Scientist: A methionine at the very start of the target's chain lies within the binding site. The target is a ferrous iron transporter FeoA-like domain-containing protein from Carnobacterium, and the binder is a nanobody, numbered sequentially rather than by an antibody scheme.

Target: MNVHSIQLNQPIPIYDLSKLDALTKRRLKEVGIYEGSVIFVKRRYPFHGPCTIESEGQHVGIRRRTLELLLGDGKQ

Starting binder: QVQLQESGGGLVQAGGSLRLSCAASGSTSGILLMGWYRQAPGKEREFVAAIPSGDKTYYADSVKGRFTISRDNAKNTVYLQMNSLKPEDTAVYYCAVYVYSRGLHLYWGQGTQVTVSS

The two are predicted to dock like this:
Amino acid sequence: MNVHSIQLNQPIPIYDLSKLDALTKRRLKEVGIYEGSVIFVKRRYPFHGPCTIESEGQHVGIRRRTLELLLGDGKQ
Amino acid sequence: QVQLQESGGGLVQAGGSLRLSCAASGSTSGILLMGWYRQAPGKEREFVAAIPSGDKTYYADSVKGRFTISRDNAKNTVYLQMNSLKPEDTAVYYCAVYVYSRGLHLYWGQGTQVTVSS
Repeated sequence: MNVHSIQLNQPIPIYDLSKLDALTKRRLKEVGIYEGSVIFVKRRYPFHGPCTIESEGQHVGIRRRTLELLLGDGKQ
Repeated sequence: QVQLQESGGGLVQAGGSLRLSCAASGSTSGILLMGWYRQAPGKEREFVAAIPSGDKTYYADSVKGRFTISRDNAKNTVYLQMNSLKPEDTAVYYCAVYVYSRGLHLYWGQGTQVTVSS
């Protein structure tokens, strides 16, 4: 699934956090994002900027690369 | 691969109800989330409702309180109960599933038409 082709405000299930670095994984877990969580992409900033995601009412900014890793290799 | 078959669409008067069904077959063991989307003519496909492997449900604001998603895990089937239908609900309704295998994949059904007359 490709980050550039994702529609905003739709549910995306998170399955695999193993490709994230340890600091990023810890930060996601601290805001309640685990394997099995459902996220919504609320905003993508232009020019390869960050993304805002929401899970269970919690909003968090993440790098575009982090979202790519959460989706797997971006296949569609 | 996963195959999806929707059913239950049709013509209904405003205020009426319909129940959509979607059966998943094939390689279903990796399904993480099943959901419903809709596309009206000339508009983008939009999210309607979803149910992940757990029992938490998600709805678009436009359908909350009127639509209910549920599933039968034994049949790999998801349902959408649509009550208090409005002409604005007229669309082709698509079943979709997220499957994880080598990354996250989204599979779509062929769609079923729902037409709500005033």

Colleague: Every structure and binding outcome here is a computed prediction, with nothing measured at the bench. The binder's CDR3 covers that methionine, Met1, while CDR1 and CDR2 meet the target's Pro11, Pro13, Val38 and Phe40.

Scientist: True or false: compared with the starting design, L106F changes binding very little.

Colleague: False; predicted binding deteriorates. Leu106 in CDR3 rests against the target's Met1, whereas phenylalanine finds no stable contact. Binder Arg45 also loses its backbone hydrogen bond to target Gln7, and binder Tyr100 leaves target Asp16. The rigid ring probably fits poorly here.

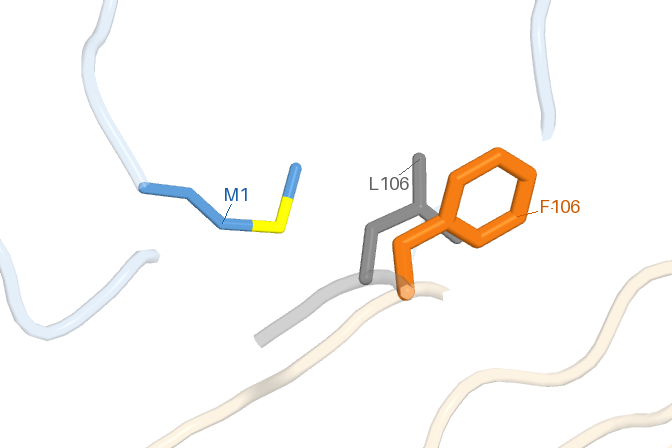
L106F beside target Met1, with the old side chain gray, the new one orange and target residues blue. Here and below, any dashes link polar atoms that lie close in one sampled model; a bond that most other predictions lack is treated as absent in the text.

Scientist: Would L104I bind better or worse than the starting design?

Colleague: Worse, as modelled. Leu104 in CDR3 forms backbone hydrogen bonds with the target's Met1 and Leu71 and packs against its Pro13 and Leu71. Isoleucine keeps only the Leu71 contacts, perhaps because branching next to the backbone disturbs the fit.

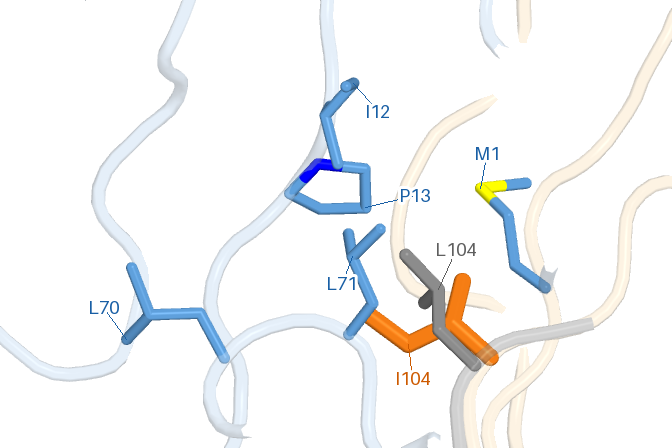
L104I with target Met1, Pro13 and Leu71.

Scientist: I'm deciding whether to order L106M. Is it better or worse?

Colleague: Neither; predicted binding is about the same, so leucine stays. The flexible methionine preserves the contact with target Met1. Binder Tyr100 again leaves target Asp16, so that loss alone seems tolerable.

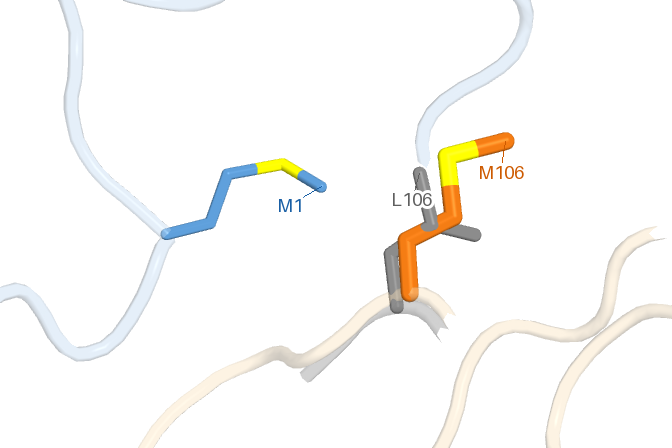
L106M beside target Met1.

Scientist: True or false: Y98I makes little difference.

Colleague: False; predicted binding improves, and this design becomes the current lead. Tyr98 in CDR3 packs against the target's Met1 and Pro13 and hydrogen-bonds to its Gln10 and Pro11 backbone. Isoleucine keeps the packing without those bonds. Binder Leu104 gains packing against target Met1, though contacts elsewhere with target Gln7, Gln10 and Asp16 lapse. A compact aliphatic group may suit this nonpolar patch enough to outweigh the losses.

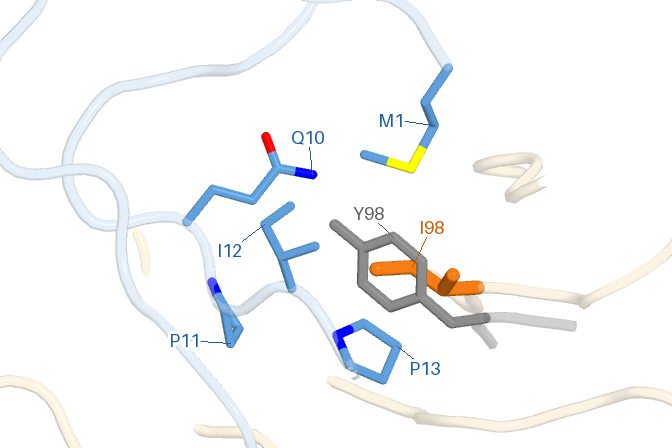
Y98I with target Met1, Gln10, Pro11 and Pro13.

Scientist: Would Y58F bind better or worse than the current lead?

Colleague: Neither; it is predicted to be about level, and tyrosine stays. Both rings at this CDR2 position lie against the target's Val38 and Phe40. The starting design's hydrogen bond to target Glu56 is already absent in this lead, so the hydroxyl appears dispensable.

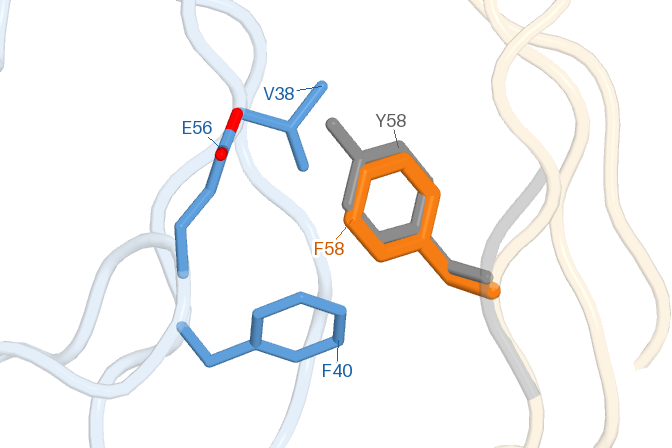
Y58F with target Val38, Phe40 and Glu56.

Scientist: If I order L104Y, should I expect better or worse binding?

Colleague: Worse; modelled binding drops. Tyrosine adds packing against the target's Ile12 and Pro13 and hydrogen bonds to its Pro13 and Tyr15 backbone. However, the backbone pairing with target Met1 and Leu71 disappears, as do contacts from binder Leu33 to target Val38 and binder Ile98 to target Met1. The additions apparently cannot replace the original fit.

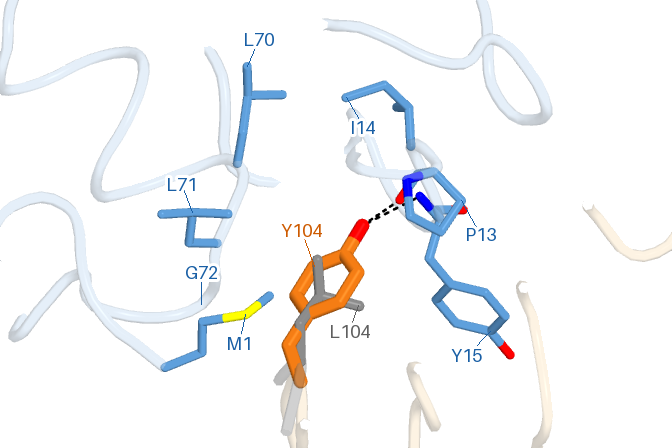
L104Y with target Met1, Pro13, Tyr15 and Leu71.

Scientist: True or false: H105V leaves binding much as it is.

Colleague: True, by prediction, so it isn't carried forward. His105 in CDR3 only grazes the target's Met1 in this lead, and valine does likewise, with little to lose or gain.

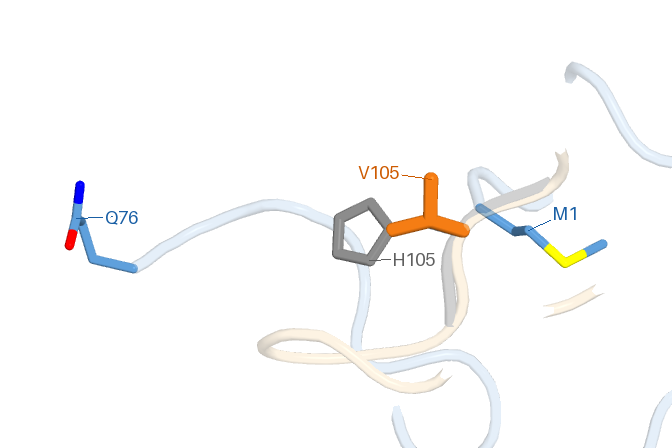
H105V with target Met1 and Gln76.

Scientist: Would L33W bind better or worse?

Colleague: Far worse, as predicted. Leu33 in CDR1 nestles among the target's Pro11, Pro13 and Val38. With tryptophan the binder has no reliable placement, so there are no new contacts to interpret, but the double ring is probably too large.

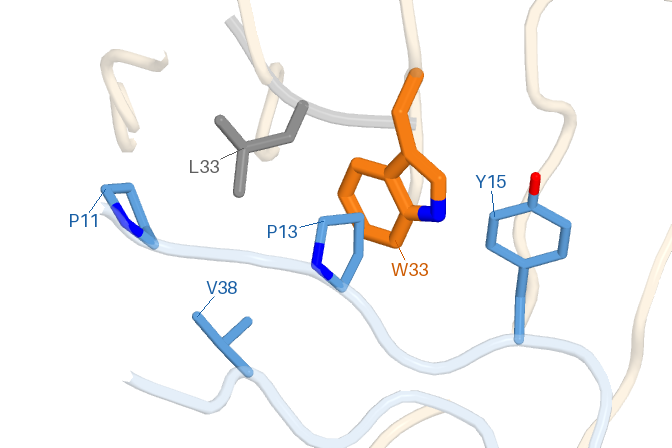
L33W with target Pro11, Pro13 and Val38.

Scientist: I'm considering ordering A50Q. How does it compare?

Colleague: Predicted binding drops sharply. Ala50 in CDR2 sets its methyl group against the target's Pro11. Glutamine leaves the binding arrangement uncertain, plausibly because a long polar side chain has no room there.

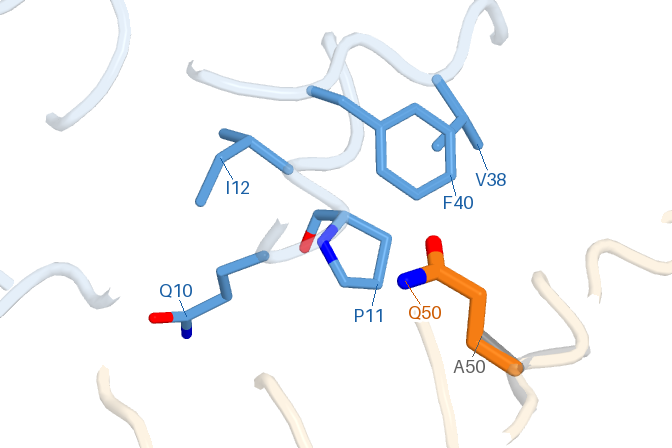
A50Q laid onto the earlier design's pose, with target Gln10, Pro11 and Val38.

Scientist: True or false: Y58K changes binding very little.

Colleague: False; computed binding deteriorates greatly. The tyrosine ring covers the target's Val38 and Phe40, while lysine yields no trustworthy complex. A flexible, charged side chain is presumably a poor partner for that hydrophobic pair.

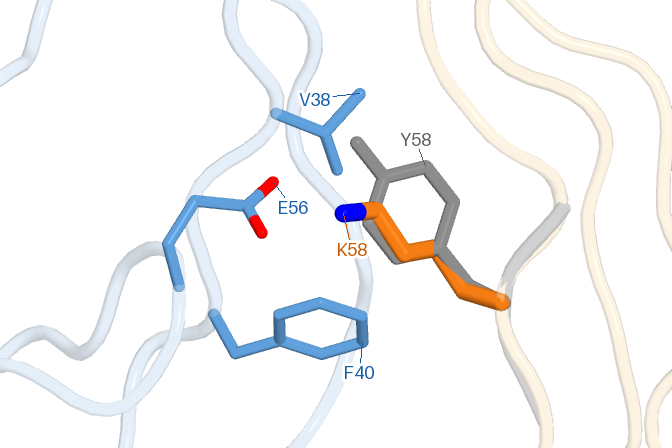
Y58K laid onto the earlier design's pose, with target Val38, Phe40 and Glu56.

Scientist: Would Y58Q be better or worse than the current lead?

Colleague: Worse, in the prediction. Glutamine still reaches the target's Val38 and Phe40, and binder Asp55 gains a hydrogen bond to that valine's backbone. A polar amide likely covers the patch less well than a ring.

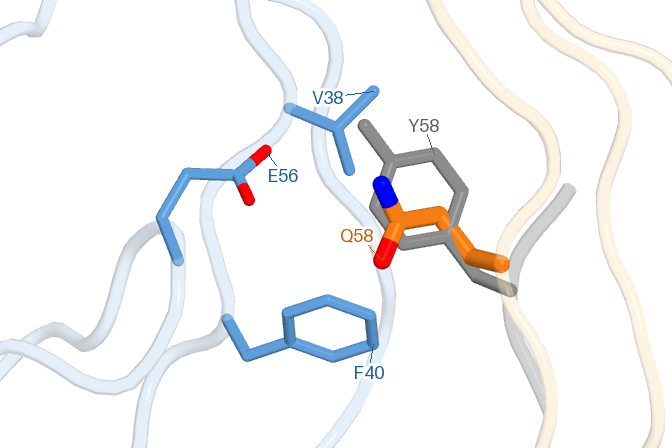
Y58Q with target Val38, Phe40 and Glu56.

Scientist: What about ordering L104I, now with Ile98 in the binder?

Colleague: Expected binding falls far below the current lead's. This time isoleucine retains the backbone bonds and packing with target Met1 and Leu71, though binder Leu33 loses target Val38. The contacts don't explain so large a drop.

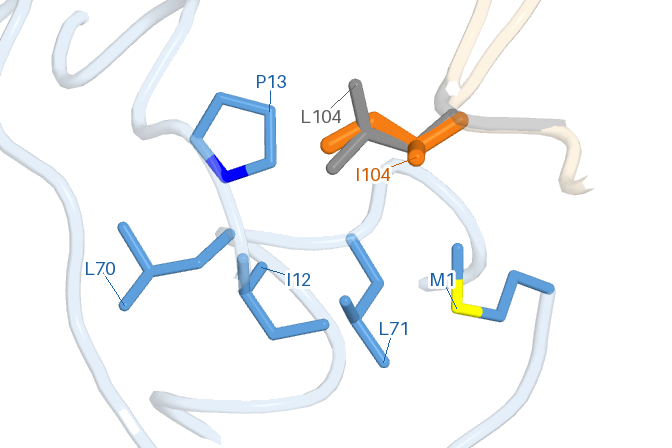
L104I with target Met1, Ile12, Pro13 and Leu71.

Scientist: True or false: L106S has little effect.

Colleague: True; modelled binding is about the same, and leucine stays. Serine still touches target Met1, and binder Arg45 regains its bond to target Gln7. This position doesn't seem to need a large hydrophobic group.

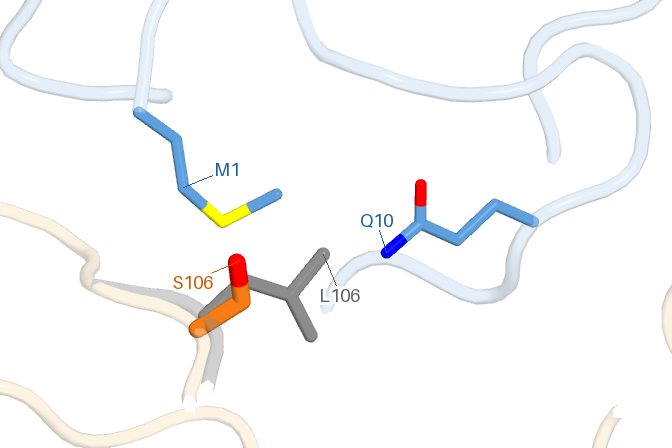
L106S with target Met1 and Gln10.

Scientist: Would Y58L bind better or worse?

Colleague: Worse, as computed. Leucine keeps contact with the target's Val38 and Phe40, but binder Ala50 comes away from target Pro11. Since only phenylalanine matches tyrosine, a flat aromatic face seems to matter beyond simple hydrophobicity.

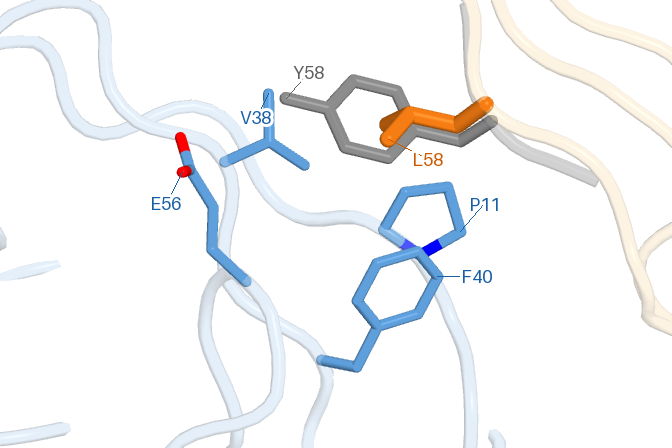
Y58L with target Pro11, Val38 and Phe40.

Scientist: I'm weighing an order for Y100W. Better or worse?

Colleague: Better; predicted binding improves, and the mutation joins Y98I in the current lead. Tyr100 in CDR3 contacts only the target's Tyr15, whereas tryptophan spans both Tyr15 and Asp16, probably thanks to its broader ring system. The bond from binder Arg45 to target Gln7 also returns.

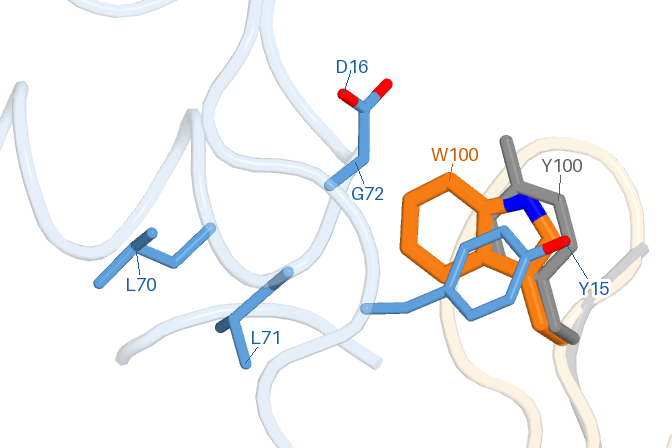
Y100W with target Tyr15 and Asp16.

Scientist: True or false: against this lead, L104F changes little.

Colleague: False; predicted binding deteriorates severely. Leucine fits against the target's Met1, Pro13 and Leu71 with its backbone bonds intact, while phenylalanine leaves the binder without a dependable position. Alongside the tyrosine and isoleucine designs, this suggests that leucine's particular shape matters.

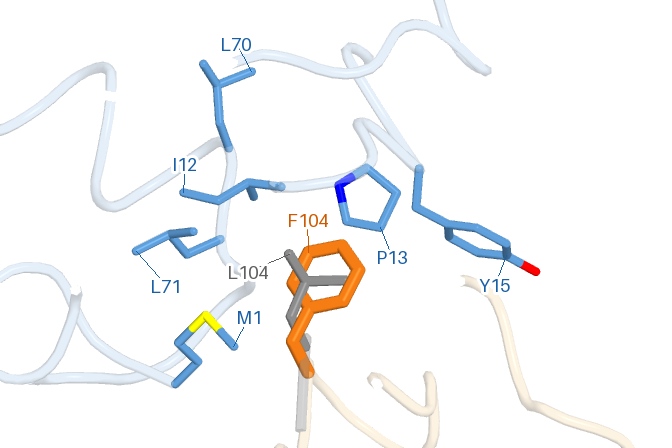
L104F with target Met1, Pro13 and Leu71.

Scientist: Would A50V bind better or worse?

Colleague: Far worse, as modelled. Valine still meets target Pro11, and binder Arg45 loses its bond to target Gln7, which hardly accounts for the size of the drop. Given the glutamine result, crowding is a reasonable guess.

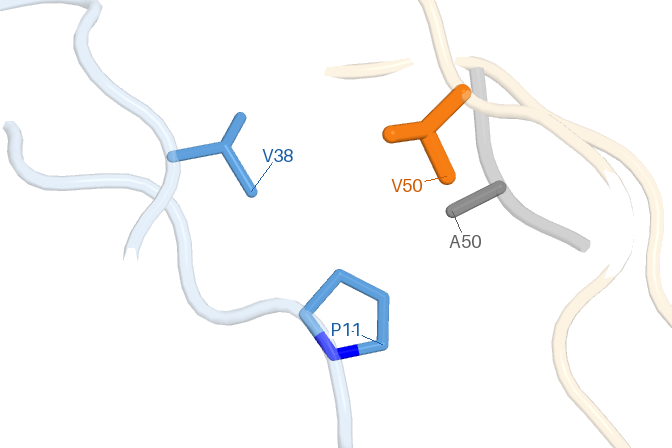
A50V with target Pro11 and Val38.

Scientist: Suppose I order L33F. Does binding rise or fall?

Colleague: It is predicted to fall steeply. Leucine's fit among the target's Pro11, Pro13 and Val38 gives way to an uncertain complex. As with tryptophan, an aromatic ring seems too bulky.

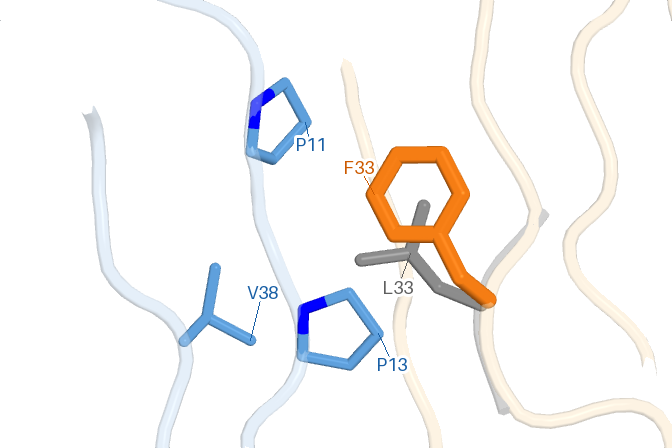
L33F laid onto the earlier design's pose, with target Pro11, Pro13 and Val38.

Scientist: True or false: H105N changes binding very little.

Colleague: False; predicted binding improves, and the mutation is kept. Where histidine only brushes target Met1, asparagine lies against the target's Gly74 and Gln76 and hydrogen-bonds to its Lys75 and Gln76 backbone. Binder Arg102 and Leu106 gain backbone bonds with target Asp73 and Gln76 respectively, and binder Tyr107 meets that glutamine too. The amide may secure the target's tail through bonds that valine cannot offer.

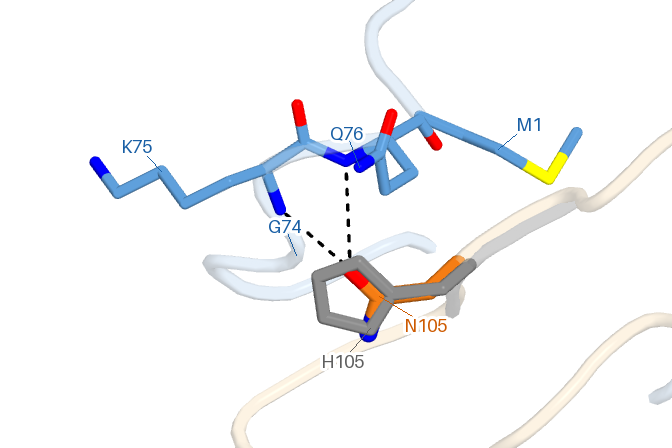
H105N with target Gly74, Lys75 and Gln76.

Scientist: Which design is best overall?

Colleague: The one carrying Y98I, Y100W and H105N, which is predicted to bind far better than the start and has a confidently modelled interface.

Final binder: QVQLQESGGGLVQAGGSLRLSCAASGSTSGILLMGWYRQAPGKEREFVAAIPSGDKTYYADSVKGRFTISRDNAKNTVYLQMNSLKPEDTAVYYCAVIVWSRGLNLYWGQGTQVTVSS

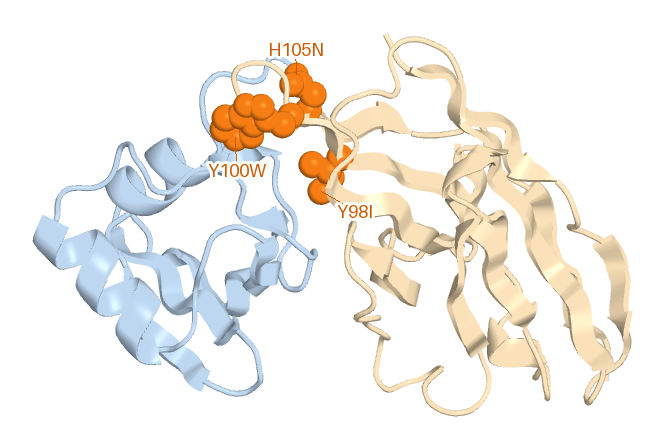
The whole final complex, with the target pale blue, the binder pale orange and the Y98I, Y100W and H105N side chains as orange spheres.

Scientist: So what does this target want from a binder?

Colleague: The predictions favor closely fitted nonpolar side chains around the target's Met1, Pro11 and Pro13, supplied by the binder's Leu33, tiny Ala50, Ile98 and Leu104, the last with its backbone paired to target Met1 and Leu71. They also favor an aromatic ring at binder position 58 over target Val38 and Phe40, tryptophan at 100 across target Tyr15 and Asp16, and asparagine at 105 to hydrogen-bond with the target's tail. Binder position 106 tolerates leucine, methionine or serine. On the binder, the predictions argue against aromatic rings at 33, 104 and 106, isoleucine at 104, enlarging Ala50 and giving up the ring at 58.